Mutating a nanobody against a PspA/IM30 family protein

A phenylalanine stands out in the site studied here on a PspA/IM30 family protein: it is the only aromatic residue among the site's aliphatic, polar and charged side chains. The binder is a nanobody, whose three variable loops are CDR1, CDR2 and CDR3. All structures, and all verdicts on whether binding rises, falls or holds, are computed rather than measured.

Target sequence: MFGFIFGWGRKIRKLRKKWDRLREKALKKNEPLKSTILVKMDQIENNLRTLEERRSIARVERARLAKEIEIDLEGVKAMVKTKDEEFLQQQKVQTIRKQ

Starting nanobody: DVQLVESGGGLVQAGGSLRLSCAASGFTFSDYLMYWGRQAPGKGREWVSGIISRGGKTAYASSVKGRFTISRDNAKNTLYLQMNNLKPEDTALYYCARVELSHGPELYWGQGTQVTVSS

Folding the sequences together gives this model.
């Protein structure tokens, strides 16, 4: 319990550090992947700033937001590993309704 | 179900203009980054332009900068591509795409609308 409370600031700093590293990797990608990743990273940064700057948000909401950021950063990590050619050629097709 | 329906393609002489539309349904359109892409016969799909979910920030392939303009109307769930000063090399099947980033990068392409530019 006690270590959990004092670990919160370290968790936020780790999320920021991961965001920073992924941004450096994103800047090395070609279009459209570079712009795609940077747009997503800007959205993540808004949430990250909320965690870094606001101490008045409820503990449950802070935990939810931190989890959301963590999930989003994993998505960015997958994107920076994707080759530009491969990204454009992927196709996700929803099942077409026969009606 | 997610549905993207492109329209507005056709035959046009070089130097002409066309405006493409992409009608979106089955998802919260305003939440998503949207692309236009194109595919000429015998070639791979090429990215053309992108626009963020809340508008304002746009990006273009170098081959279309200054000639094409992407826009969106979130109230109408519609994405647009204004194409000016068309060239024969712009001939392609044009697709819009929803970009999903929540669980890894996924592109959801529509069926496409044909643009043919004659000399």
């Amino acid at each position: 319990m006690f270590g959990f409370i004092f670990g919160w600031g370290r968790k936020i700093r780790k999320l920021r550090k991961k965001w920073d590293r992924l941004r450096e990797k994103a800047l090395k990608k070609n279009e459209p992947l570079k712009s795609t990743i940077l747009v997503k990273m800007d959205q993540i940064e808004n949430n990250l700033r909320t965690l870094e700057e606001r101490r008045s948000i409820a503990r449950v909401e802070r935990a939810r937001l931190a989890k959301e950021i963590e999930i989003d950063l994993e998505g960015v990590k997958a994107m920076v590993k994707t080759k530009d050619e491969e990204f454009l050629q992927q196709q996700k097709v929803q099942t077409i309704r026969k009606q | 179900d997610v549905q993207l329906v492109e329209s507005g393609g056709g035959l046009v002489q070089a130097g002409g203009s066309l405006r493409l539309s992409c009608a979106a349904s089955g998802f919260t359109f305003s939440d998503y980054l949207m692309y236009w892409g194109r595919q000429a016969p015998g070639k791979g799909r090429e990215w053309v332009s992108g626009i963020i979910s809340r508008g304002g920030k746009t990006a273009y392939a170098s081959s279309v900068k200054g000639r094409f303009t992407i826009s969106r109307d979130n109230a109408k769930n519609t994405l647009y591509l204004q194409m000016n000063n068309l060239k024969p090399e712009d001939t392609a099947l044009y697709y819009c795409a929803r970009v999903e980033l929540s669980h890894g990068p996924e592109l959801y392409w529509g069926q496409g609308t044909q643009v043919t530019v004659s000399s």

Residues are numbered sequentially along each chain, not by an antibody convention, which makes that target phenylalanine Phe87. Each trial mutates the template, meaning the best nanobody so far.

1. Phenylalanine in place of Pro105, in CDR3, makes computed binding go up sharply. The starting nanobody cannot be placed reliably on the target. The new ring lies against target Thr36, Ile37, Lys40, Val76, Met79 and Phe87, while its backbone hydrogen-bonds to target Gln90. A large, flat side chain probably suits this mostly nonpolar pocket between helices. The mutant becomes the template.

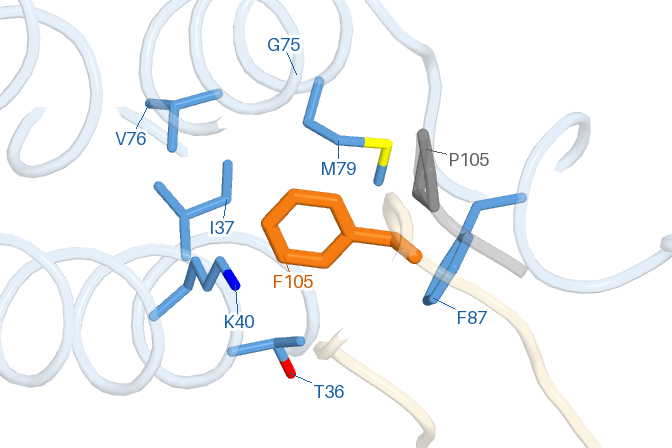
Pro105 (old side chain, gray) becomes phenylalanine (new, orange) among target residues (blue) including Ile37, Val76, Met79 and Phe87. Here and below, any dashes link polar atoms that lie close in one sampled model; the text goes by what most predictions agree on, which may be fewer bonds.

2. Methionine in place of Tyr35 in CDR1, with tyrosine in place of Glu106 in CDR3, is predicted to destabilize the complex greatly. In the template, Tyr35 rests on target Pro32 and Phe87 and hydrogen-bonds to Thr36, while Glu106 forms a salt bridge with target Lys92. The mutations remove the hydroxyl and the charge behind those bonds, and no dependable binding geometry emerges. Either could be responsible.

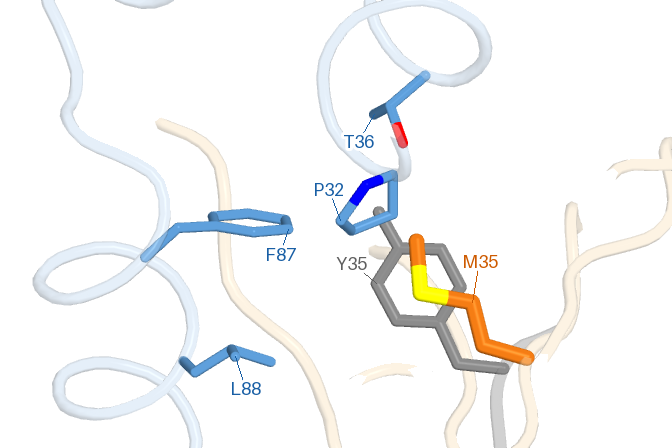
Methionine replaces Tyr35 near target Pro32, Thr36, Phe87 and Leu88.

3. With tryptophan in place of Leu33 and phenylalanine in place of Tyr35 in CDR1, plus arginine in place of Tyr108 in CDR3, predicted affinity is lower. Trp33 extends leucine's contact with target Thr36 to Ser35 and Val39, and Arg108 hydrogen-bonds to target Gln94, where tyrosine only packed. However, Phe35 cannot hydrogen-bond to target Thr36, and binder Phe105 loses target Phe87. Such losses may outweigh the gains.

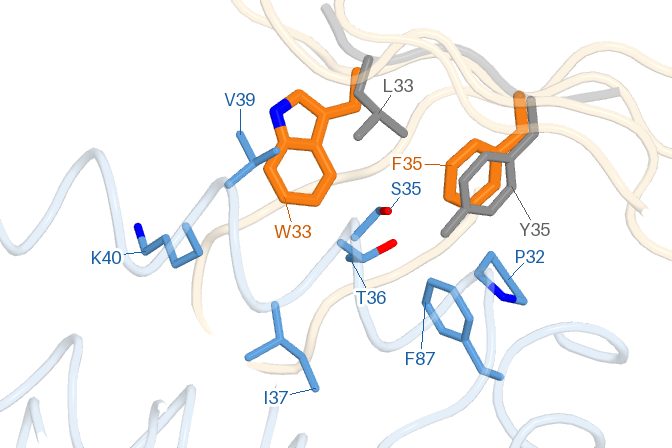
Phenylalanine replaces Tyr35 and tryptophan replaces Leu33 near target Pro32, Thr36 and Val39.

4. Leucine in place of Phe105 is predicted to be harmful. The nanobody shifts, and leucine keeps target Met79 and Phe87 but gives up Thr36, Ile37, Lys40 and Val76, along with the backbone bond to Gln90. Nonpolar character alone seems insufficient: spanning the pocket apparently takes the reach of the ring.

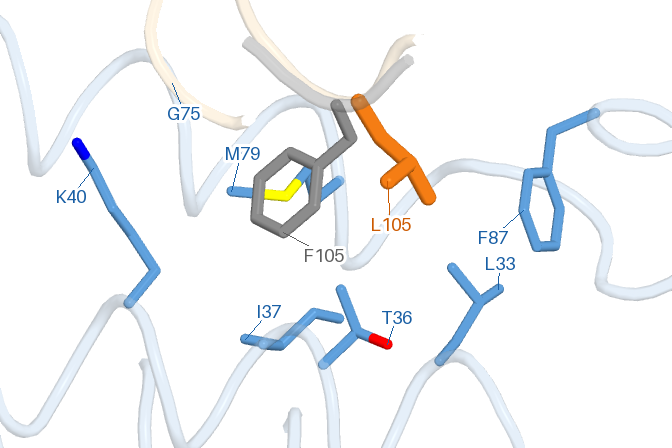
Leucine replaces Phe105 near target Ile37, Met79 and Phe87.

5. With proline in place of both Val99 and Glu106 in CDR3, computed binding goes down steeply. Val99 only grazes target Thr36, whereas Glu106 pairs with target Lys92. The mutant has no trustworthy placement. Proline removes that charge pair and restricts the backbone, so it may also distort the loop carrying Phe105.

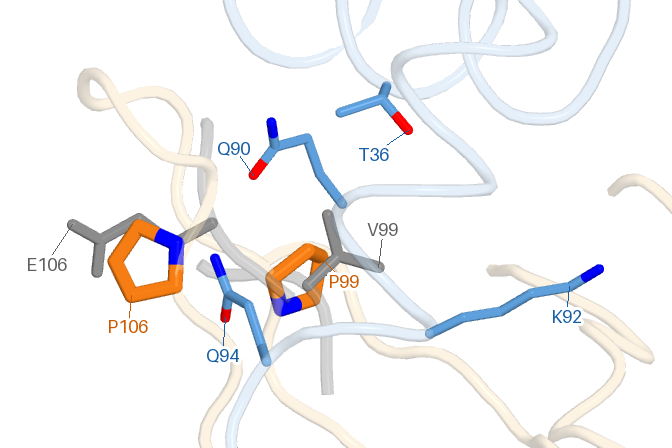
Prolines replace Glu106 and Val99 near target Thr36, Gln90 and Lys92.

6. Glycine in place of His103 and proline in place of Phe105, both in CDR3, are predicted to destabilize the complex severely. Position 103 has no lasting target contact before or after. In a shifted complex, Pro105 reaches only target Met79 and Phe87, much as leucine did. Loss of the ring is the likelier cause, though this trial does not separate the mutations.

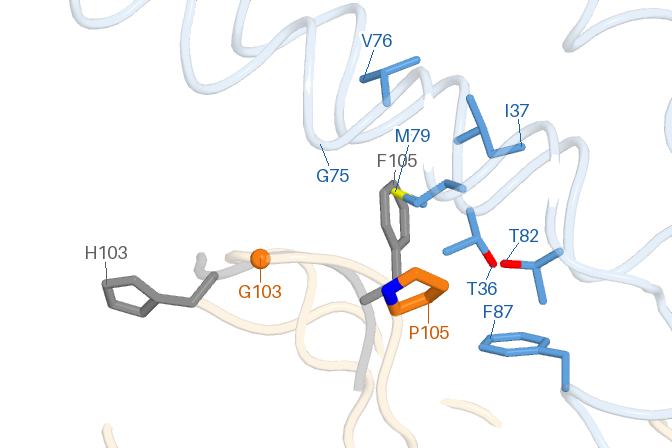
Proline replaces Phe105 and glycine replaces His103, with target Val76, Met79 and Phe87 shown.

7. Leucine in place of Glu106 and alanine in place of its CDR3 neighbor Leu107 give much lower predicted affinity. In the template, Leu107 lies against target Phe87 and Leu88, with its backbone bonded to Gln90. Alanine is probably too short to cover that patch, and the salt bridge from position 106 is forfeited too. No convincing complex is found.

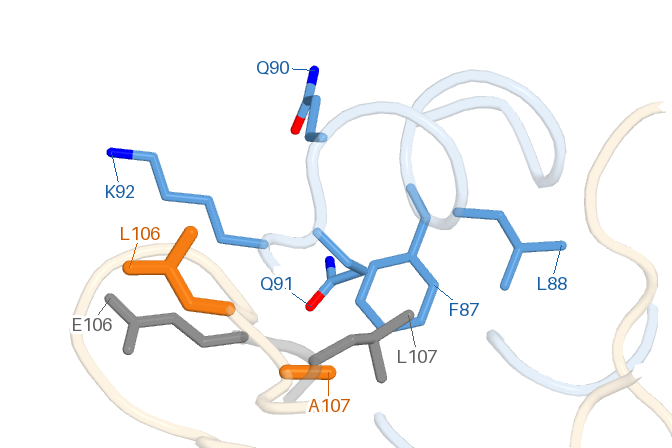
Alanine replaces Leu107 and leucine replaces Glu106 near target Phe87, Leu88 and Lys92.

8. Phenylalanine in place of Ile52 in CDR2, with glycine in place of His103, is predicted to stabilize the complex. Isoleucine only brushes target Val39, while the ring settles against Ser35 and Thr36 on the same helix. Gly103, like histidine, makes no persistent contact, but could let CDR3 bend more easily. Neither mutation can be credited alone, and both enter the template.

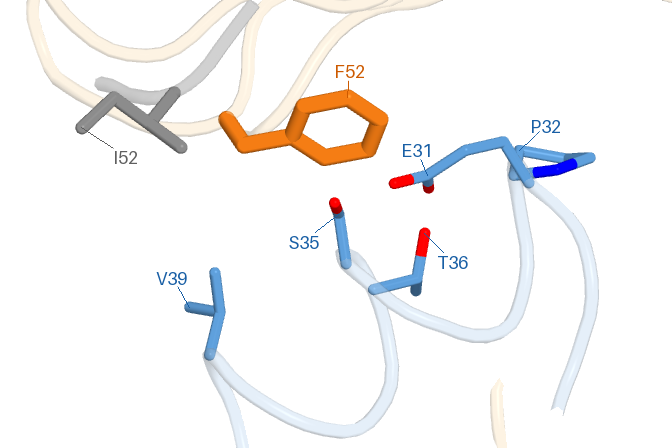
Phenylalanine replaces Ile52 near target Ser35, Thr36 and Val39.

9. Leucine in place of Phe52, isoleucine in place of Val99 and aspartate in place of Leu107 are predicted to be very harmful. The mutant cannot be positioned with confidence, so only the old contacts offer clues. Aspartate is a plausible culprit, since it brings a charge to where leucine covered target Phe87 and Leu88, but the other mutations may contribute.

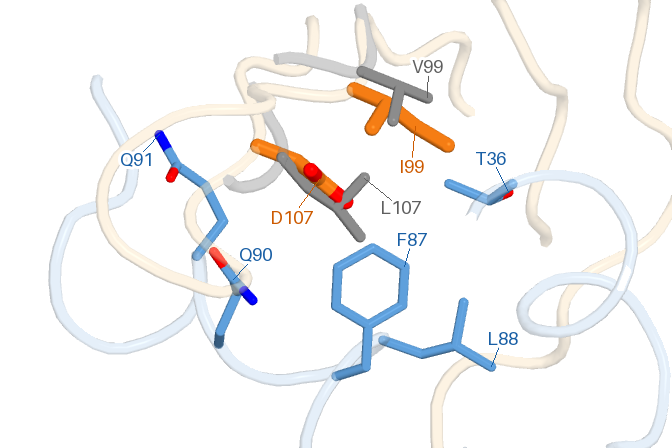
Aspartate replaces Leu107 and isoleucine replaces Val99, overlaid on the earlier pose near target Thr36, Phe87 and Leu88.

10. With leucine in place of Phe29 in CDR1, isoleucine in place of Phe52 and glutamine in place of Glu106, computed binding goes up. Position 29 has no stable target contact either way, and the restored Ile52 keeps target Ser35 but not Thr36. Glu106 in this template merely skims target Gln90, so there is no salt bridge to lose, and Gln106 lies along target Lys92. Elsewhere, binder Val2 and Arg45 gain hydrogen bonds to target Gln94 and Leu88 respectively, suggesting a better overall seating. All three mutations are carried forward.

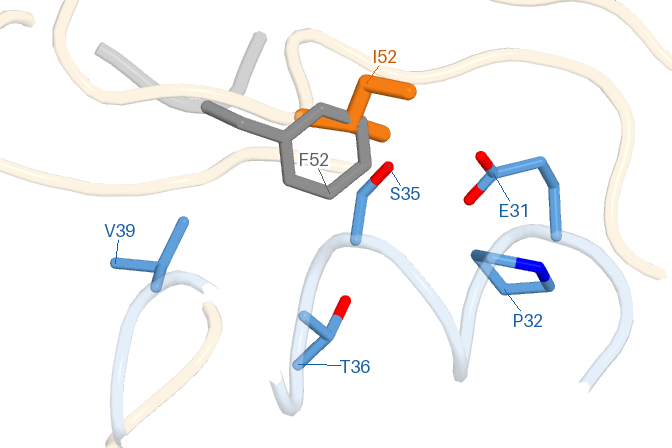
Isoleucine replaces Phe52 near target Ser35, Thr36 and Val39.

11. Phenylalanine in place of Tyr35, with glutamate in place of Ile52 and threonine in place of Ser53 in CDR2, leaves predicted affinity far lower. Phe35 retains target Pro32 and Phe87 but loses Leu88 and the hydrogen bond to Thr36. Glu52 trades target Ser35 for Val39, and Thr53 has no regular partner. The missing hydroxyl at position 35 is again suspect, although it is not isolated.

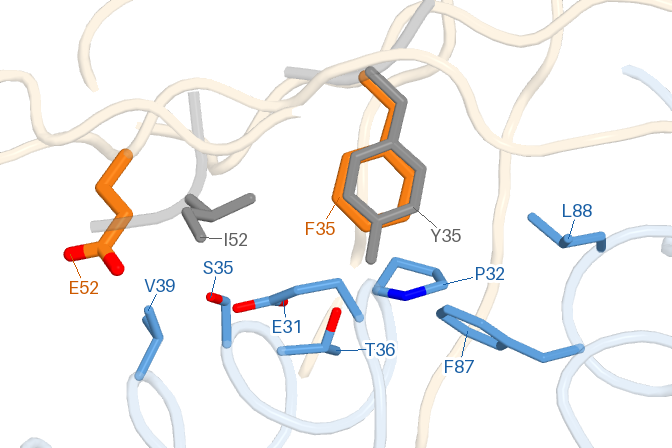
Phenylalanine replaces Tyr35 and glutamate replaces Ile52 near target Pro32, Ser35, Thr36 and Phe87.

12. Threonine in place of Ile52 sends computed binding sharply down. The contact with target Ser35 gives way to a faint touch on Val39. Binder Val2, Leu33 and Tyr35 also lose target Gln94, Val39 and Leu88, respectively. Threonine is branched like isoleucine but smaller and polar, so nonpolar bulk here may help to seat other parts of the interface.

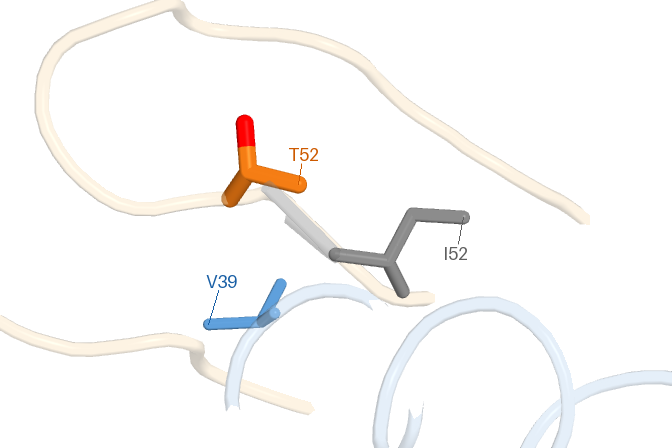
Threonine replaces Ile52 near target Val39, with the old binder overlaid on the new pose.

13. Asparagine in place of Leu33 is predicted to destabilize the complex greatly. Leucine sits against target Thr36 and Val39, which asparagine hardly reaches, and binder Val2, Tyr35 and Leu107 lose contacts too. The two side chains are broadly similar in shape, so the polar amide is probably a poor match for the methyl groups on this helix face.

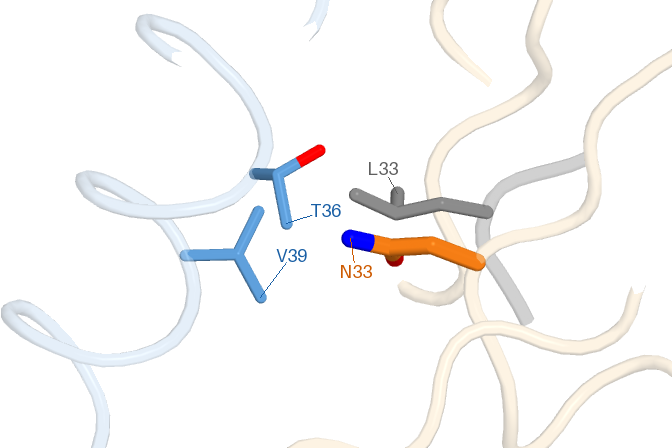
Asparagine replaces Leu33 beside target Thr36 and Val39.

14. Serine in place of Leu29, with tyrosine in place of both Ile52 and Arg54 in CDR2, is predicted to be very harmful. Tyr52 touches target Val39 as well as Ser35, Tyr54 loses arginine's glancing contact with target Val39 and Gln43, and position 29 still has no steady partner. These local changes explain little. More telling, perhaps, binder Val2, Tyr35 and Gln106 let go of target Gln94, Leu88 and Lys92.

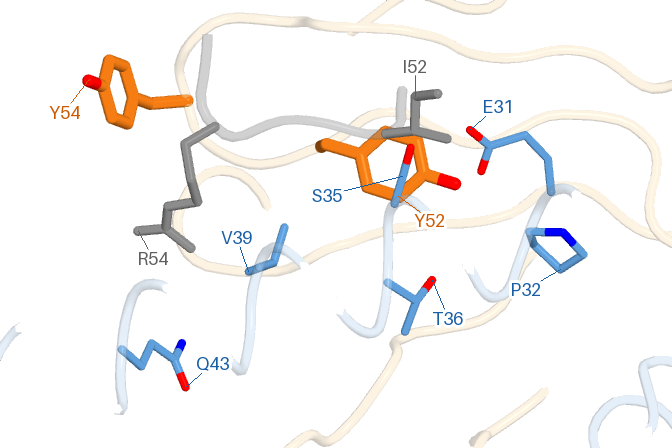
Tyrosines replace Ile52 and Arg54 near target Ser35, Val39 and Gln43.

15. With tyrosine in place of Leu33, tryptophan in place of Leu107 and lysine in place of Tyr108, predicted affinity is much lower. No reliable arrangement is found. In the template, Leu33 fits against target Thr36 and Val39, Leu107 against target Phe87, Leu88 and Gln90, and Tyr108 against target Lys92. The larger rings may crowd these surfaces, and the new lysine may repel the target's.

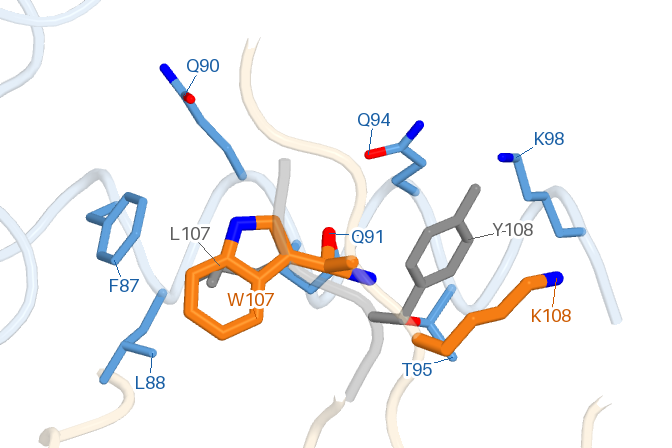
Tryptophan replaces Leu107 and lysine replaces Tyr108 near target Phe87, Leu88, Gln90 and Gln94.

16. Phenylalanine in place of Leu33, tyrosine in place of Arg54 and glutamate in place of Gln106 make computed binding go down steeply. Positions 33 and 106 keep their partners, and Tyr54 leans on target Val39, so local contacts do not explain the drop. It may reflect losses elsewhere, including the backbone hydrogen bonds of binder Val2 and Leu101 to target Gln94 and Lys40.

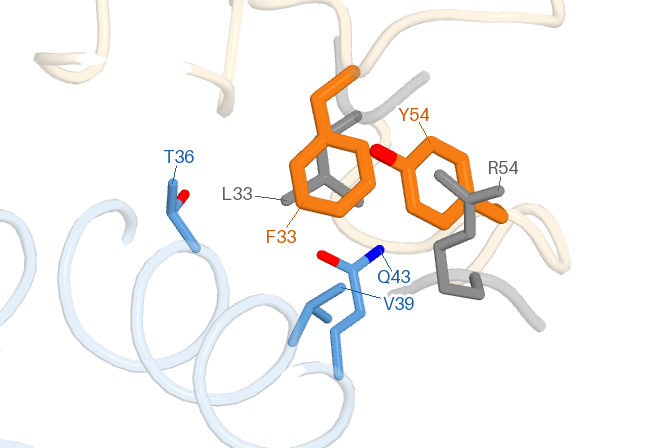
Phenylalanine replaces Leu33 and tyrosine replaces Arg54 near target Thr36, Val39 and Gln43.

17. Glycine in place of Arg54, with tyrosine in place of Leu101 and isoleucine in place of Leu107 in CDR3, is predicted to destabilize the complex severely. Gly54 makes no lasting contact. Tyr101 bonds to the backbone of target Asp72 but loses Val39 and the hydrogen bond to Lys40. Ile107 retains leucine's packing yet loses its backbone-to-backbone bond with target Lys92, possibly because isoleucine branches closer to the main chain. The blame cannot be apportioned.

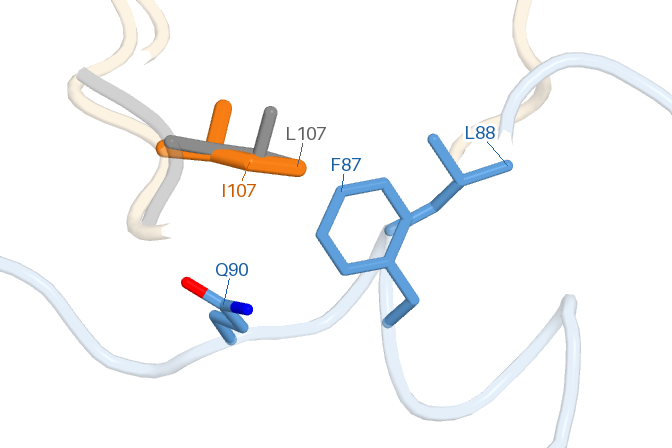
Isoleucine replaces Leu107 beside target Phe87, Leu88 and Gln90.

18. Tyrosine in place of Leu101, on its own, lowers predicted affinity. It keeps leucine's packing against target Val39 and Lys40 and gains a hydrogen bond to the backbone of Thr36, but its own backbone bond to Lys40 disappears. Binder Leu33 loses target Thr36, and binder Tyr35 loses target Phe87 and Leu88. The larger residue seems to gain contacts at the expense of CDR1.

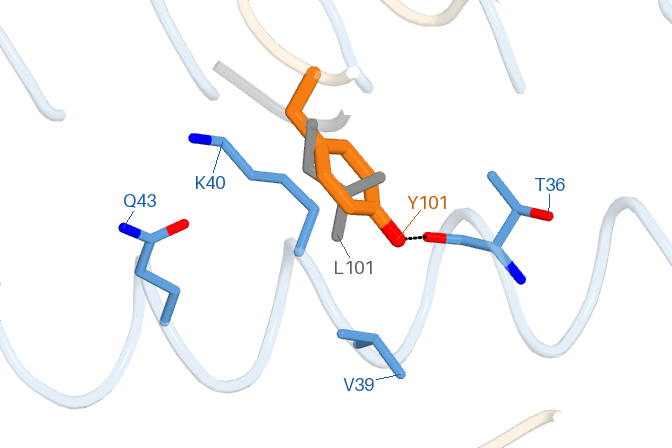
Tyrosine replaces Leu101 near target Thr36, Val39, Lys40 and Gln43.

The best design is the template from trial 10, which differs from the start by Leu29, Gly103, Phe105 and Gln106. Its predicted affinity is far higher than that of the starting nanobody, and its interface is modelled with confidence.

Final nanobody: DVQLVESGGGLVQAGGSLRLSCAASGFTLSDYLMYWGRQAPGKGREWVSGIISRGGKTAYASSVKGRFTISRDNAKNTLYLQMNNLKPEDTALYYCARVELSGGFQLYWGQGTQVTVSS

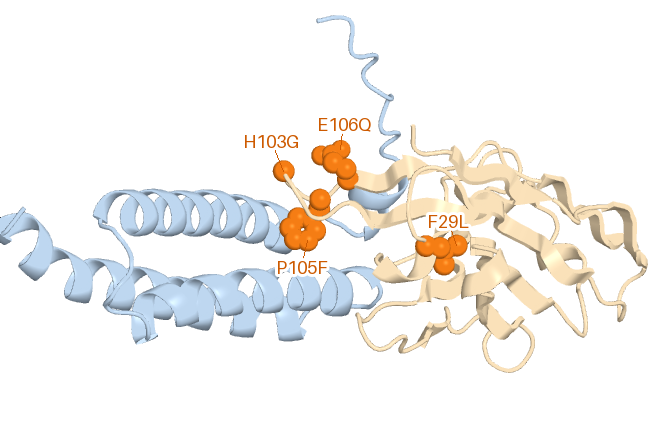
The whole final complex shows the target in pale blue, the binder in pale orange and the side chains that differ from the start as orange spheres.

Against this target, the predictions most clearly favor phenylalanine at binder position 105, spanning the pocket from target Thr36, Ile37 and Lys40 to Val76, Met79 and Phe87. Around it they favor medium-sized aliphatic residues: binder Leu33, Ile52 and Leu101 along the target helix from Ser35 to Lys40, each supported by a single mutation. On the weaker evidence of combined mutations, they favor binder Leu107 over target Phe87 and Leu88, binder Tyr35 with its hydroxyl bonded to target Thr36, and binder Gln106 beside target Lys92.

The modelled interface also rests on hydrogen bonds from the CDR3 backbone to target Lys40, Gln90 and Lys92. Framework residues Val2, Arg45, Trp47 and Trp109 add contacts, mostly along target Leu88 to Gln94, although no trial mutates them.

The predictions argue against shrinking binder position 105, putting small polar residues at 33 or 52, or enlarging 101 to tyrosine. Less directly, they argue against replacing Tyr35 or Leu107. A new contact at a mutated residue should always be weighed against those lost across the rest of the interface.